Mutational analysis of a minibinder against ureidoglycolate lyase

The target was ureidoglycolate lyase from Pseudomonadota.

Target sequence: MKRLSPRPLDADSFRPFGEVIEPDNSTEIRLINNGTTTRFHDIAPVDVASGGGHALISIFRGKPFSLPLEISMLERHPLGSQAFMPLEGRPYLVVVAPDRDGQPGEPVAFLASGRQGVSYAKGTWHHPLIALEDVSDFLVVDRGGTGSNLVEFLLPEPVRVDPI

Starting binder sequence: SEEEEFDAAVKPYKKLRKALRALRNAVFDPKPVDEAAVSEAYEQVRRDFEEARKPELFRPAAEELLERAERNVEKAREKIAEQREEAAR

Modelled complex:
Amino acid sequence: MKRLSPRPLDADSFRPFGEVIEPDNSTEIRLINNGTTTRFHDIAPVDVASGGGHALISIFRGKPFSLPLEISMLERHPLGSQAFMPLEGRPYLVVVAPDRDGQPGEPVAFLASGRQGVSYAKGTWHHPLIALEDVSDFLVVDRGGTGSNLVEFLLPEPVRVDPI
Amino acid sequence: SEEEEFDAAVKPYKKLRKALRALRNAVFDPKPVDEAAVSEAYEQVRRDFEEARKPELFRPAAEELLERAERNVEKAREKIAEQREEAAR
């Protein structure tokens, strides 16, 4: 059984999978509203137009998991990006994998702080939401529209995510 | 191992991202833009880009960061021109 040690979420390591939503991940800063607002511009795209899609804003409420955790599947959304921003400041787990000819490659586990969101790039292999510590709400921005937007892959063997 | 390969691939990207943050700060900090500081920061982005584009997994991301750096330099040139006009009055 393969084992994953969660690494701290950071924008550099996460970049093949998408963007980390945090101020320091912006490449352009704008001071607006007569100097009262700092805009950390263009952190992540909302990429949902494929197949005639449109953006949705939802709240996902996740029941907490405990580590160690066994992962038996990954999923991807071929028609849209999917962003999650925690609303209550609790950490959560992110498990992603690169694409290898339509199947997930080796998974990577990240421990996200409650101050960091993520935006999965369109088509990125990931595990469904994994809240930690307590029931946690997330602001979610993803795709509405027609078309097949969920691909699931059962892992040949379960993968264990080790405690932190 | 695959974890070691991933870490080796991310390392040059981390350097490029750090260089890009330095360029961002040189252009967008709320003080007059220093042309020499911007030029030095951009040259560091150029150097770090050459290593960051080698691993396939990170190459598209590295290319995007270079494009963003180019836009930031153009913004800096605009700000410097405005500063020079103001000083000449």

All structures and effects on binding described here were predicted by a model, and none was measured in an experiment.

1. The first design carried Lys14Glu, reversing the charge of a residue in the binder's first helix that rested against target Asp12. Predicted affinity was essentially unchanged, and the starting sequence was retained. Glu14 still touched Asp12, although its negative charge now lay near both that residue and target Asp10. The preserved packing may explain why the reversal was tolerated.

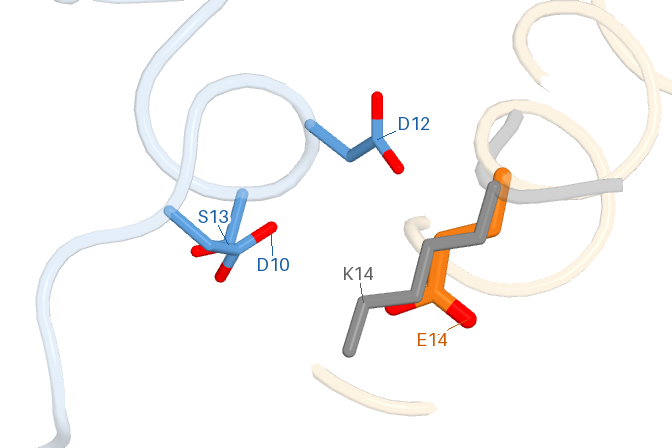
Lys14Glu is shown with the old side chain in gray, the new one in orange, and target Asp10, Asp12 and Ser13 in blue. Dashes in these pictures mark polar contacts in a single prediction; the description keeps to bonds found in a majority of the models.

2. In the binder's third helix, Glu64Tyr replaced a residue that formed a salt bridge with target Arg15 and lay near the like charge of target Glu19. The result was a predicted loss of affinity, so Glu64 stayed. The complex could not be modelled with confidence, but removing an acidic partner of Arg15 was a plausible cause.

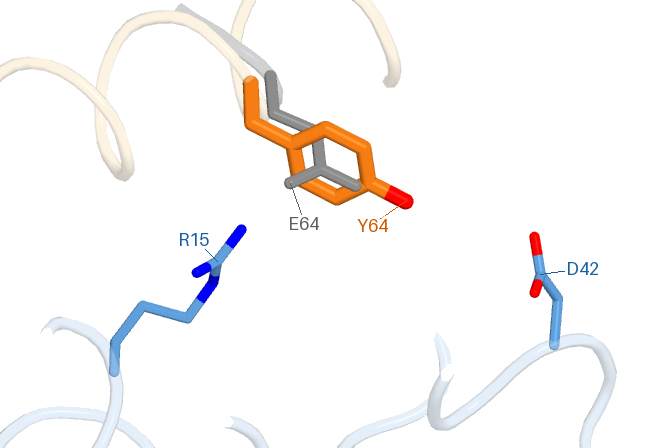
Glu64Tyr is shown with target Arg15 and Asp42.

3. Ala61Pro altered a small residue, one turn earlier, that packed against target Arg15. Predicted affinity was lower than for the starting binder, and the mutation was dropped. No reliable binding arrangement emerged. Proline lacks the amide hydrogen needed for helical hydrogen bonding, and placing it directly after binder Pro60 may have distorted the third helix.

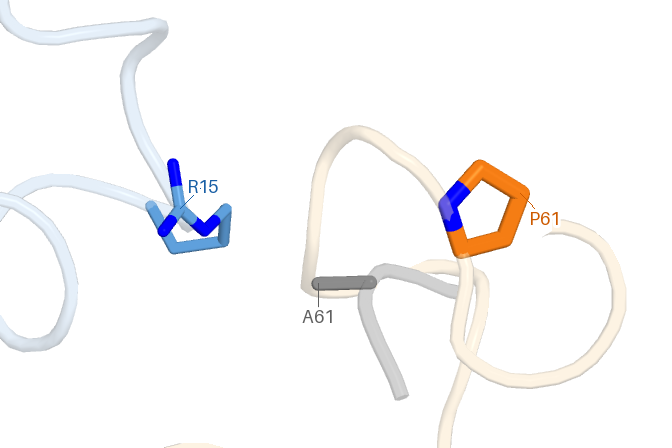
Ala61Pro is shown beside target Arg15.

4. Asp29Leu changed a first-helix residue that had no stable contact with the target. It brought a predicted gain, making this the best design so far. Leu29 packed against target Ile29, suggesting that an aliphatic side chain could use a hydrophobic surface poorly suited to a carboxylate.

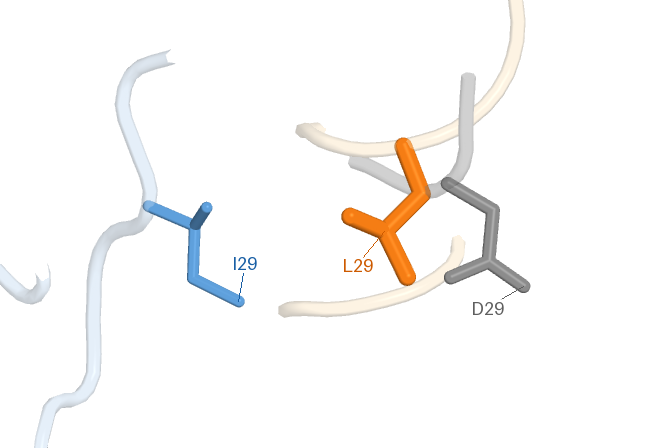
Asp29Leu is shown beside target Ile29.

5. With Leu29 in place, the next design combined Ala19Ser in the first helix and Tyr42Arg in the second. Neither original residue touched the target consistently. Predicted affinity was much lower, and both mutations were discarded. The binder's placement was too uncertain for contacts to explain the loss. Either mutation might have destabilized the fold, since serine favors helices less than alanine does and arginine puts a charge in place of an aromatic ring.

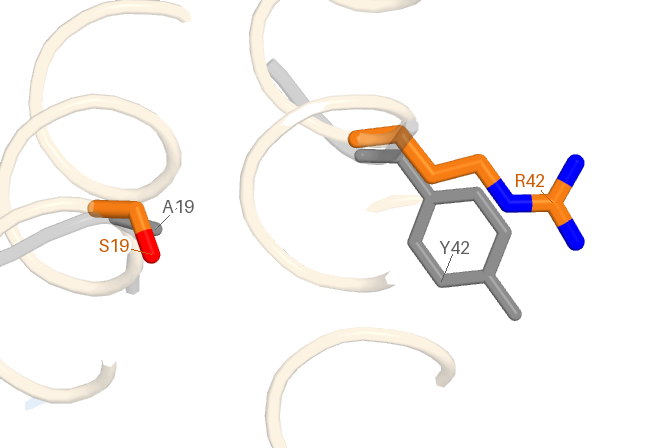
Ala19Ser and Tyr42Arg are shown, with no target residue near enough to draw.

6. Phe6Ile was paired with Asn72Tyr. Binder Phe6, in the first helix, lay against target Arg7, Ser13 and Phe17, while Asn72, in the third, hydrogen-bonded to the backbone of target Thr27. The pair gave a predicted loss and was not kept. Ile6 exchanged the Arg7 contact for one with target Val108, Tyr72 made no lasting contact, and binder Glu3 lost its salt bridge to Arg7. Looser engagement of either Arg7 or Thr27 could have been responsible.

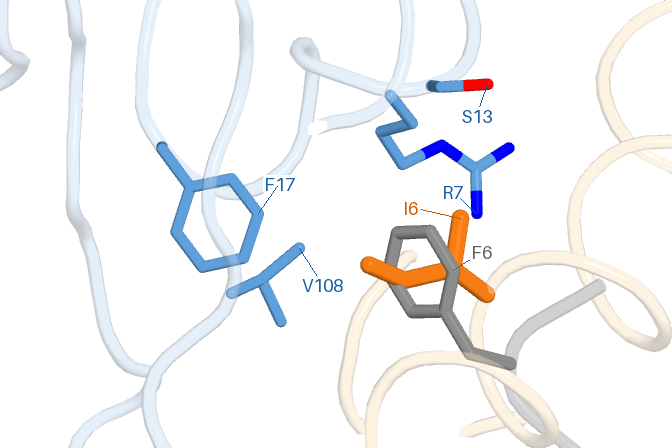
Phe6Ile is shown with target Arg7, Ser13, Phe17 and Val108.

7. Lys75Met removed a third-helix charge. The lysine had packed and formed a salt bridge with target Glu28, close to the positive charge of target Arg30. There was no appreciable change in predicted affinity, and Lys75 remained. Methionine kept the packing against Glu28, so the loss of an attraction may have been offset by relief of a repulsion.

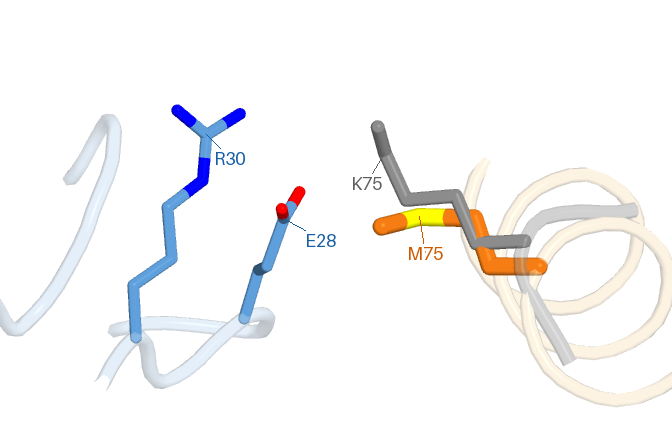
Lys75Met is shown with target Glu28 and Arg30.

8. Phe28Tyr and Arg68Leu were introduced together. In the first helix, binder Phe28 touched target Glu28 and Ile29. In the third, Arg68 packed against and hydrogen-bonded to target Thr27 and formed a salt bridge with target Asp42. Predicted affinity stayed level, and neither mutation was carried forward. Both new side chains lacked steady target contacts. Fresh packing elsewhere, of binder Phe6 against target Val108 and binder Leu57 against target Pro98, may have compensated.

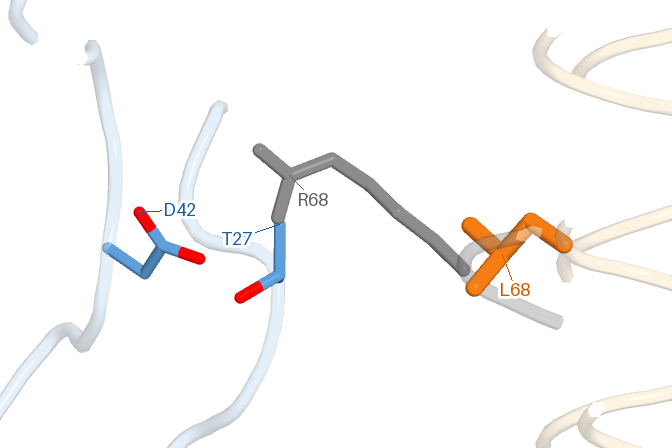
Arg68Leu is shown with target Thr27 and Asp42.

9. Lys14Arg and Leu20Trp changed first-helix residues that rested against target Asp12 and Thr27, respectively. A large predicted gain followed, and this became the best design so far. Arg14 formed salt bridges with target Asp10 and Asp12 and a hydrogen bond with Ser13, while Trp20 covered target Ser26 as well as Thr27. Binder Arg17 also gained a salt bridge to target Glu19, although binder Arg68 and Asn72 lost their hydrogen bonds to Thr27. Both better charge pairing and the broad indole ring could have helped, but this design did not separate them.

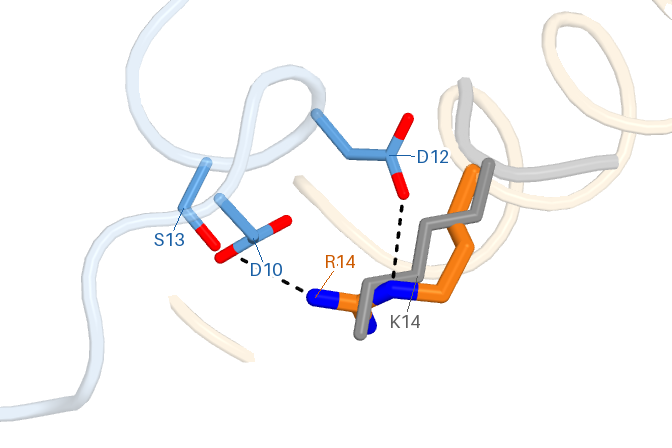
Lys14Arg is shown with target Asp10, Asp12 and Ser13.

10. Trp20Leu removed the ring lying over target Ser26 and Thr27, and Pro60Lys replaced a third-helix residue with no regular target contact. Predicted affinity fell, so Trp20 and Pro60 were retained. Leu20 reached only Thr27, and Lys60 found no steady partner. The hydrogen bonds from binder Arg68 and Asn72 returned, while the bridge from binder Arg17 to target Glu19 disappeared. This suggested that tryptophan contributed to the preceding gain, though an effect of Pro60Lys could not be excluded.

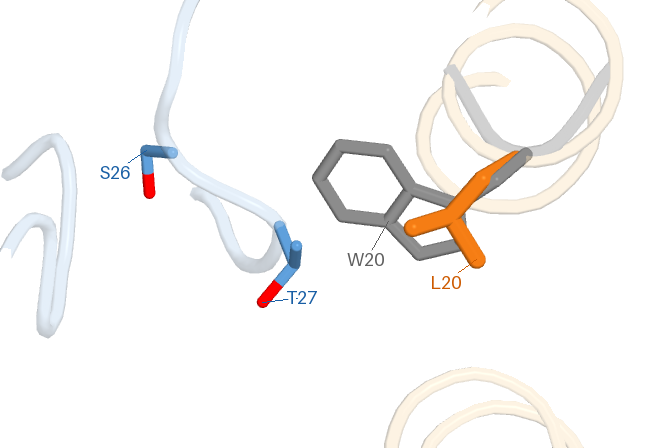
Trp20Leu is shown with target Ser26 and Thr27.

11. Val10Leu enlarged a first-helix side chain touching target Asp12 and Ser13. Predicted affinity was comparable to that of the best design so far, which kept its valine. Leucine touched the same residues, and its extra carbon apparently offered little on this polar surface.

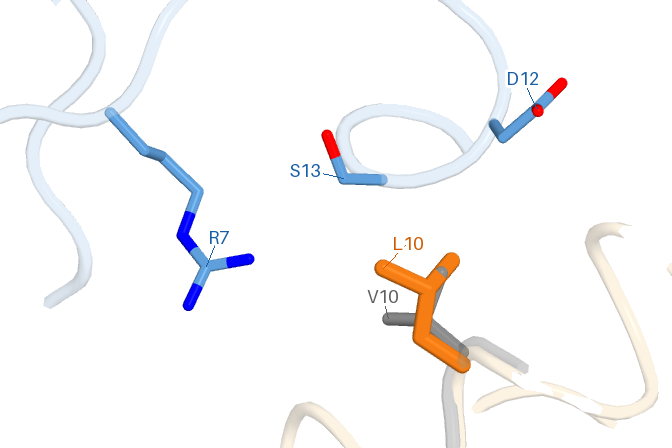
Val10Leu is shown with target Arg7, Asp12 and Ser13.

12. Asn72Phe replaced an asparagine that by now only grazed target Thr27. The predicted loss was large, and the mutation was rejected. Phe72 packed against Thr27, while binder Arg68 lost a salt bridge to target Glu19. These changes did not readily explain so large an effect, but together with design 6 they suggested that an aromatic ring was poorly accommodated here.

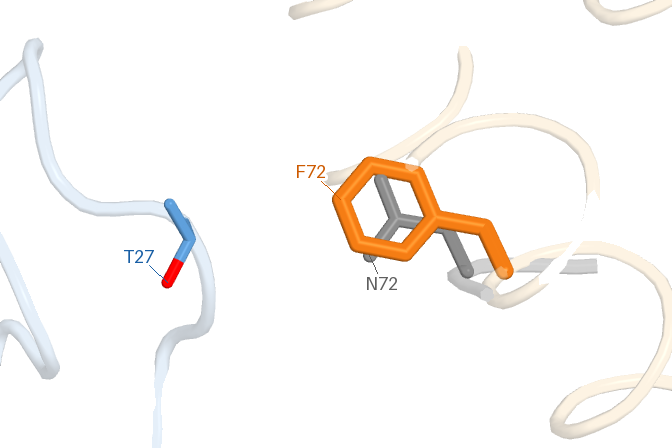
Asn72Phe is shown beside target Thr27.

13. Leu65Asp placed a carboxylate in the third helix, where leucine had made no persistent target contact. Predicted affinity was higher, and the mutation joined the best design so far. Asp65 formed a salt bridge with target Arg15, which also gained a hydrogen bond with binder Tyr13. Elsewhere, binder Arg21 gained a salt bridge to target Asp12, and binder Arg17 lost its bridge to Glu19. The likely benefit was fuller pairing of Arg15, consistent with the loss on replacing binder Glu64.

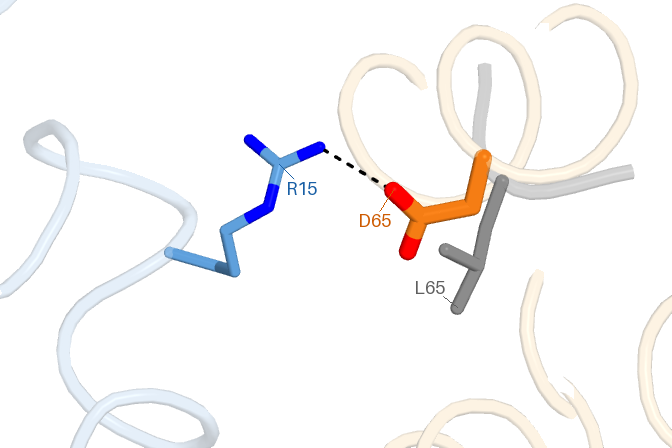
Leu65Asp is shown beside target Arg15.

14. Phe28Ile substituted a branched aliphatic side chain for the ring against target Glu28 and Ile29. This produced a predicted loss, and phenylalanine stayed. Ile28 touched the same residues, but binder Arg21 lost its polar interactions with target Asp24 and Asn25. The smaller side chain may have changed how the first helix sat on the target.

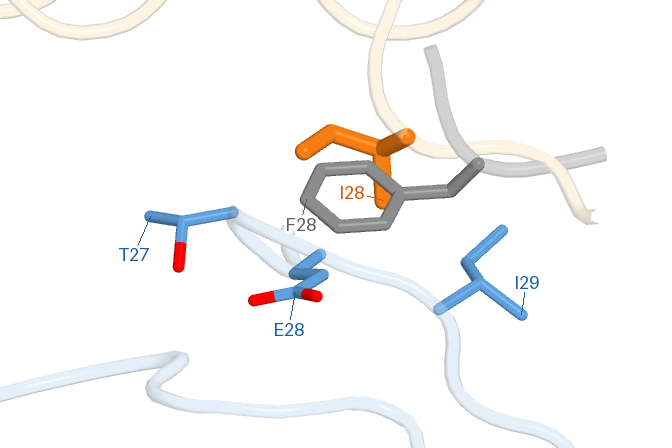
Phe28Ile is shown with target Thr27, Glu28 and Ile29.

15. Phe6Tyr added a hydroxyl to the ring that contacted target Arg7, Ser13, Phe17 and Val108. The mutation was neutral for predicted affinity and was not adopted. Tyr6 hydrogen-bonded to the backbone of Ser13 but no longer touched Val108, in what appeared to be an even trade.

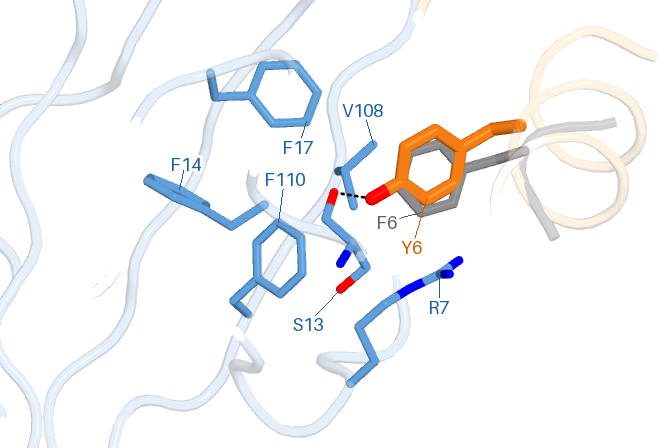
Phe6Tyr is shown among target residues including Arg7, Ser13, Phe17 and Val108.

16. Glu2Ala was combined with Arg14Lys. Binder Glu2 lay against the similarly charged target Glu106, and Arg14 formed salt bridges with target Asp10 and Asp12. Predicted affinity held steady, leaving the best design so far unchanged. Ala2 still touched Glu106, while Lys14 paired with Asp10 and packed against Asp12. Unless relief of repulsion at position 2 masked a cost, lysine served about as well as arginine, again pointing toward Trp20 as a contributor in design 9.

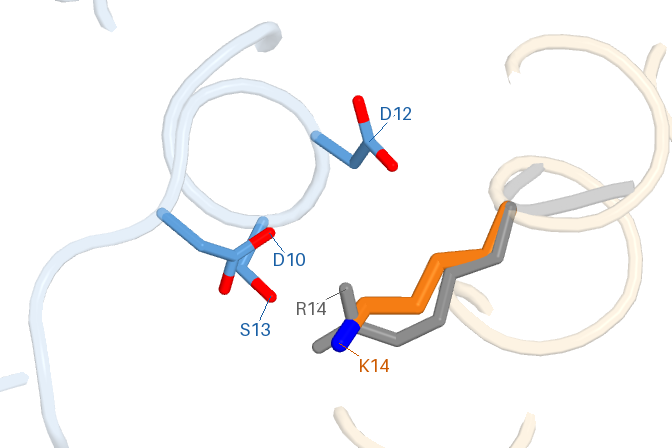
Arg14Lys is shown with target Asp10, Asp12 and Ser13.

17. Arg21Lys altered a first-helix residue that formed salt bridges with target Asp12 and Asp24 and hydrogen bonds with target Asn25 and the Asp24 backbone. Neither a gain nor a loss was predicted, and arginine was retained. Lys21 packed against Asp24 and preserved that salt bridge, suggesting that a positive charge there was sufficient without the wider network.

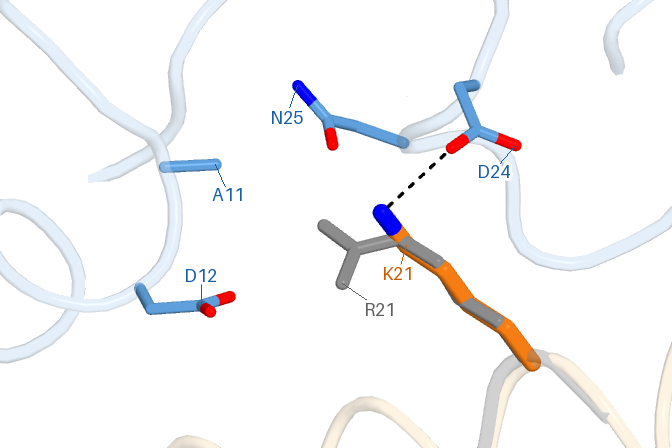
Arg21Lys is shown with target Ala11, Asp12, Asp24 and Asn25.

Design 13 was the best overall. It carried Lys14Arg, Leu20Trp, Asp29Leu and Leu65Asp, and its predicted affinity was much higher than that of the starting binder, with a confidently modelled interface.

Final binder sequence: SEEEEFDAAVKPYRKLRKAWRALRNAVFLPKPVDEAAVSEAYEQVRRDFEEARKPELFRPAAEEDLERAERNVEKAREKIAEQREEAAR

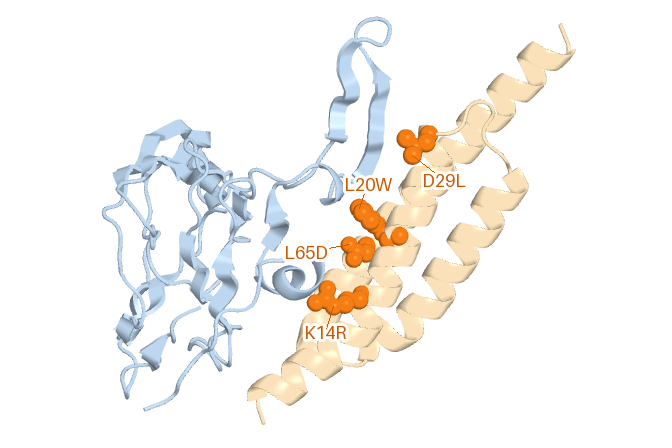
The final complex is shown with the target in pale blue, the binder in pale orange, and side chains that differ from the start as orange spheres.

The predictions favor a binder whose first and third helices combine charge pairing with nonpolar packing. Target Arg15 is best met by acidic residues at binder positions 64 and 65, with Tyr13 and Ala61 alongside. The target stretch from Ser26 to Ile29 favors leucine at binder position 29, phenylalanine over isoleucine at 28, and probably tryptophan at 20. Binder Phe6 covers target Ser13 and Phe17, with tyrosine equally acceptable, while binder Glu3 and Asp7 pair with target Arg7. Arginines at binder positions 14, 17, 21 and 24 face target Asp10, Asp12 and Asp24, although 21 accepted lysine and 14 tolerated even glutamate in the starting binder. The predictions argue against an aromatic residue at 72, proline at 61, tyrosine at 64, and the combination of Ala19Ser and Tyr42Arg away from the interface.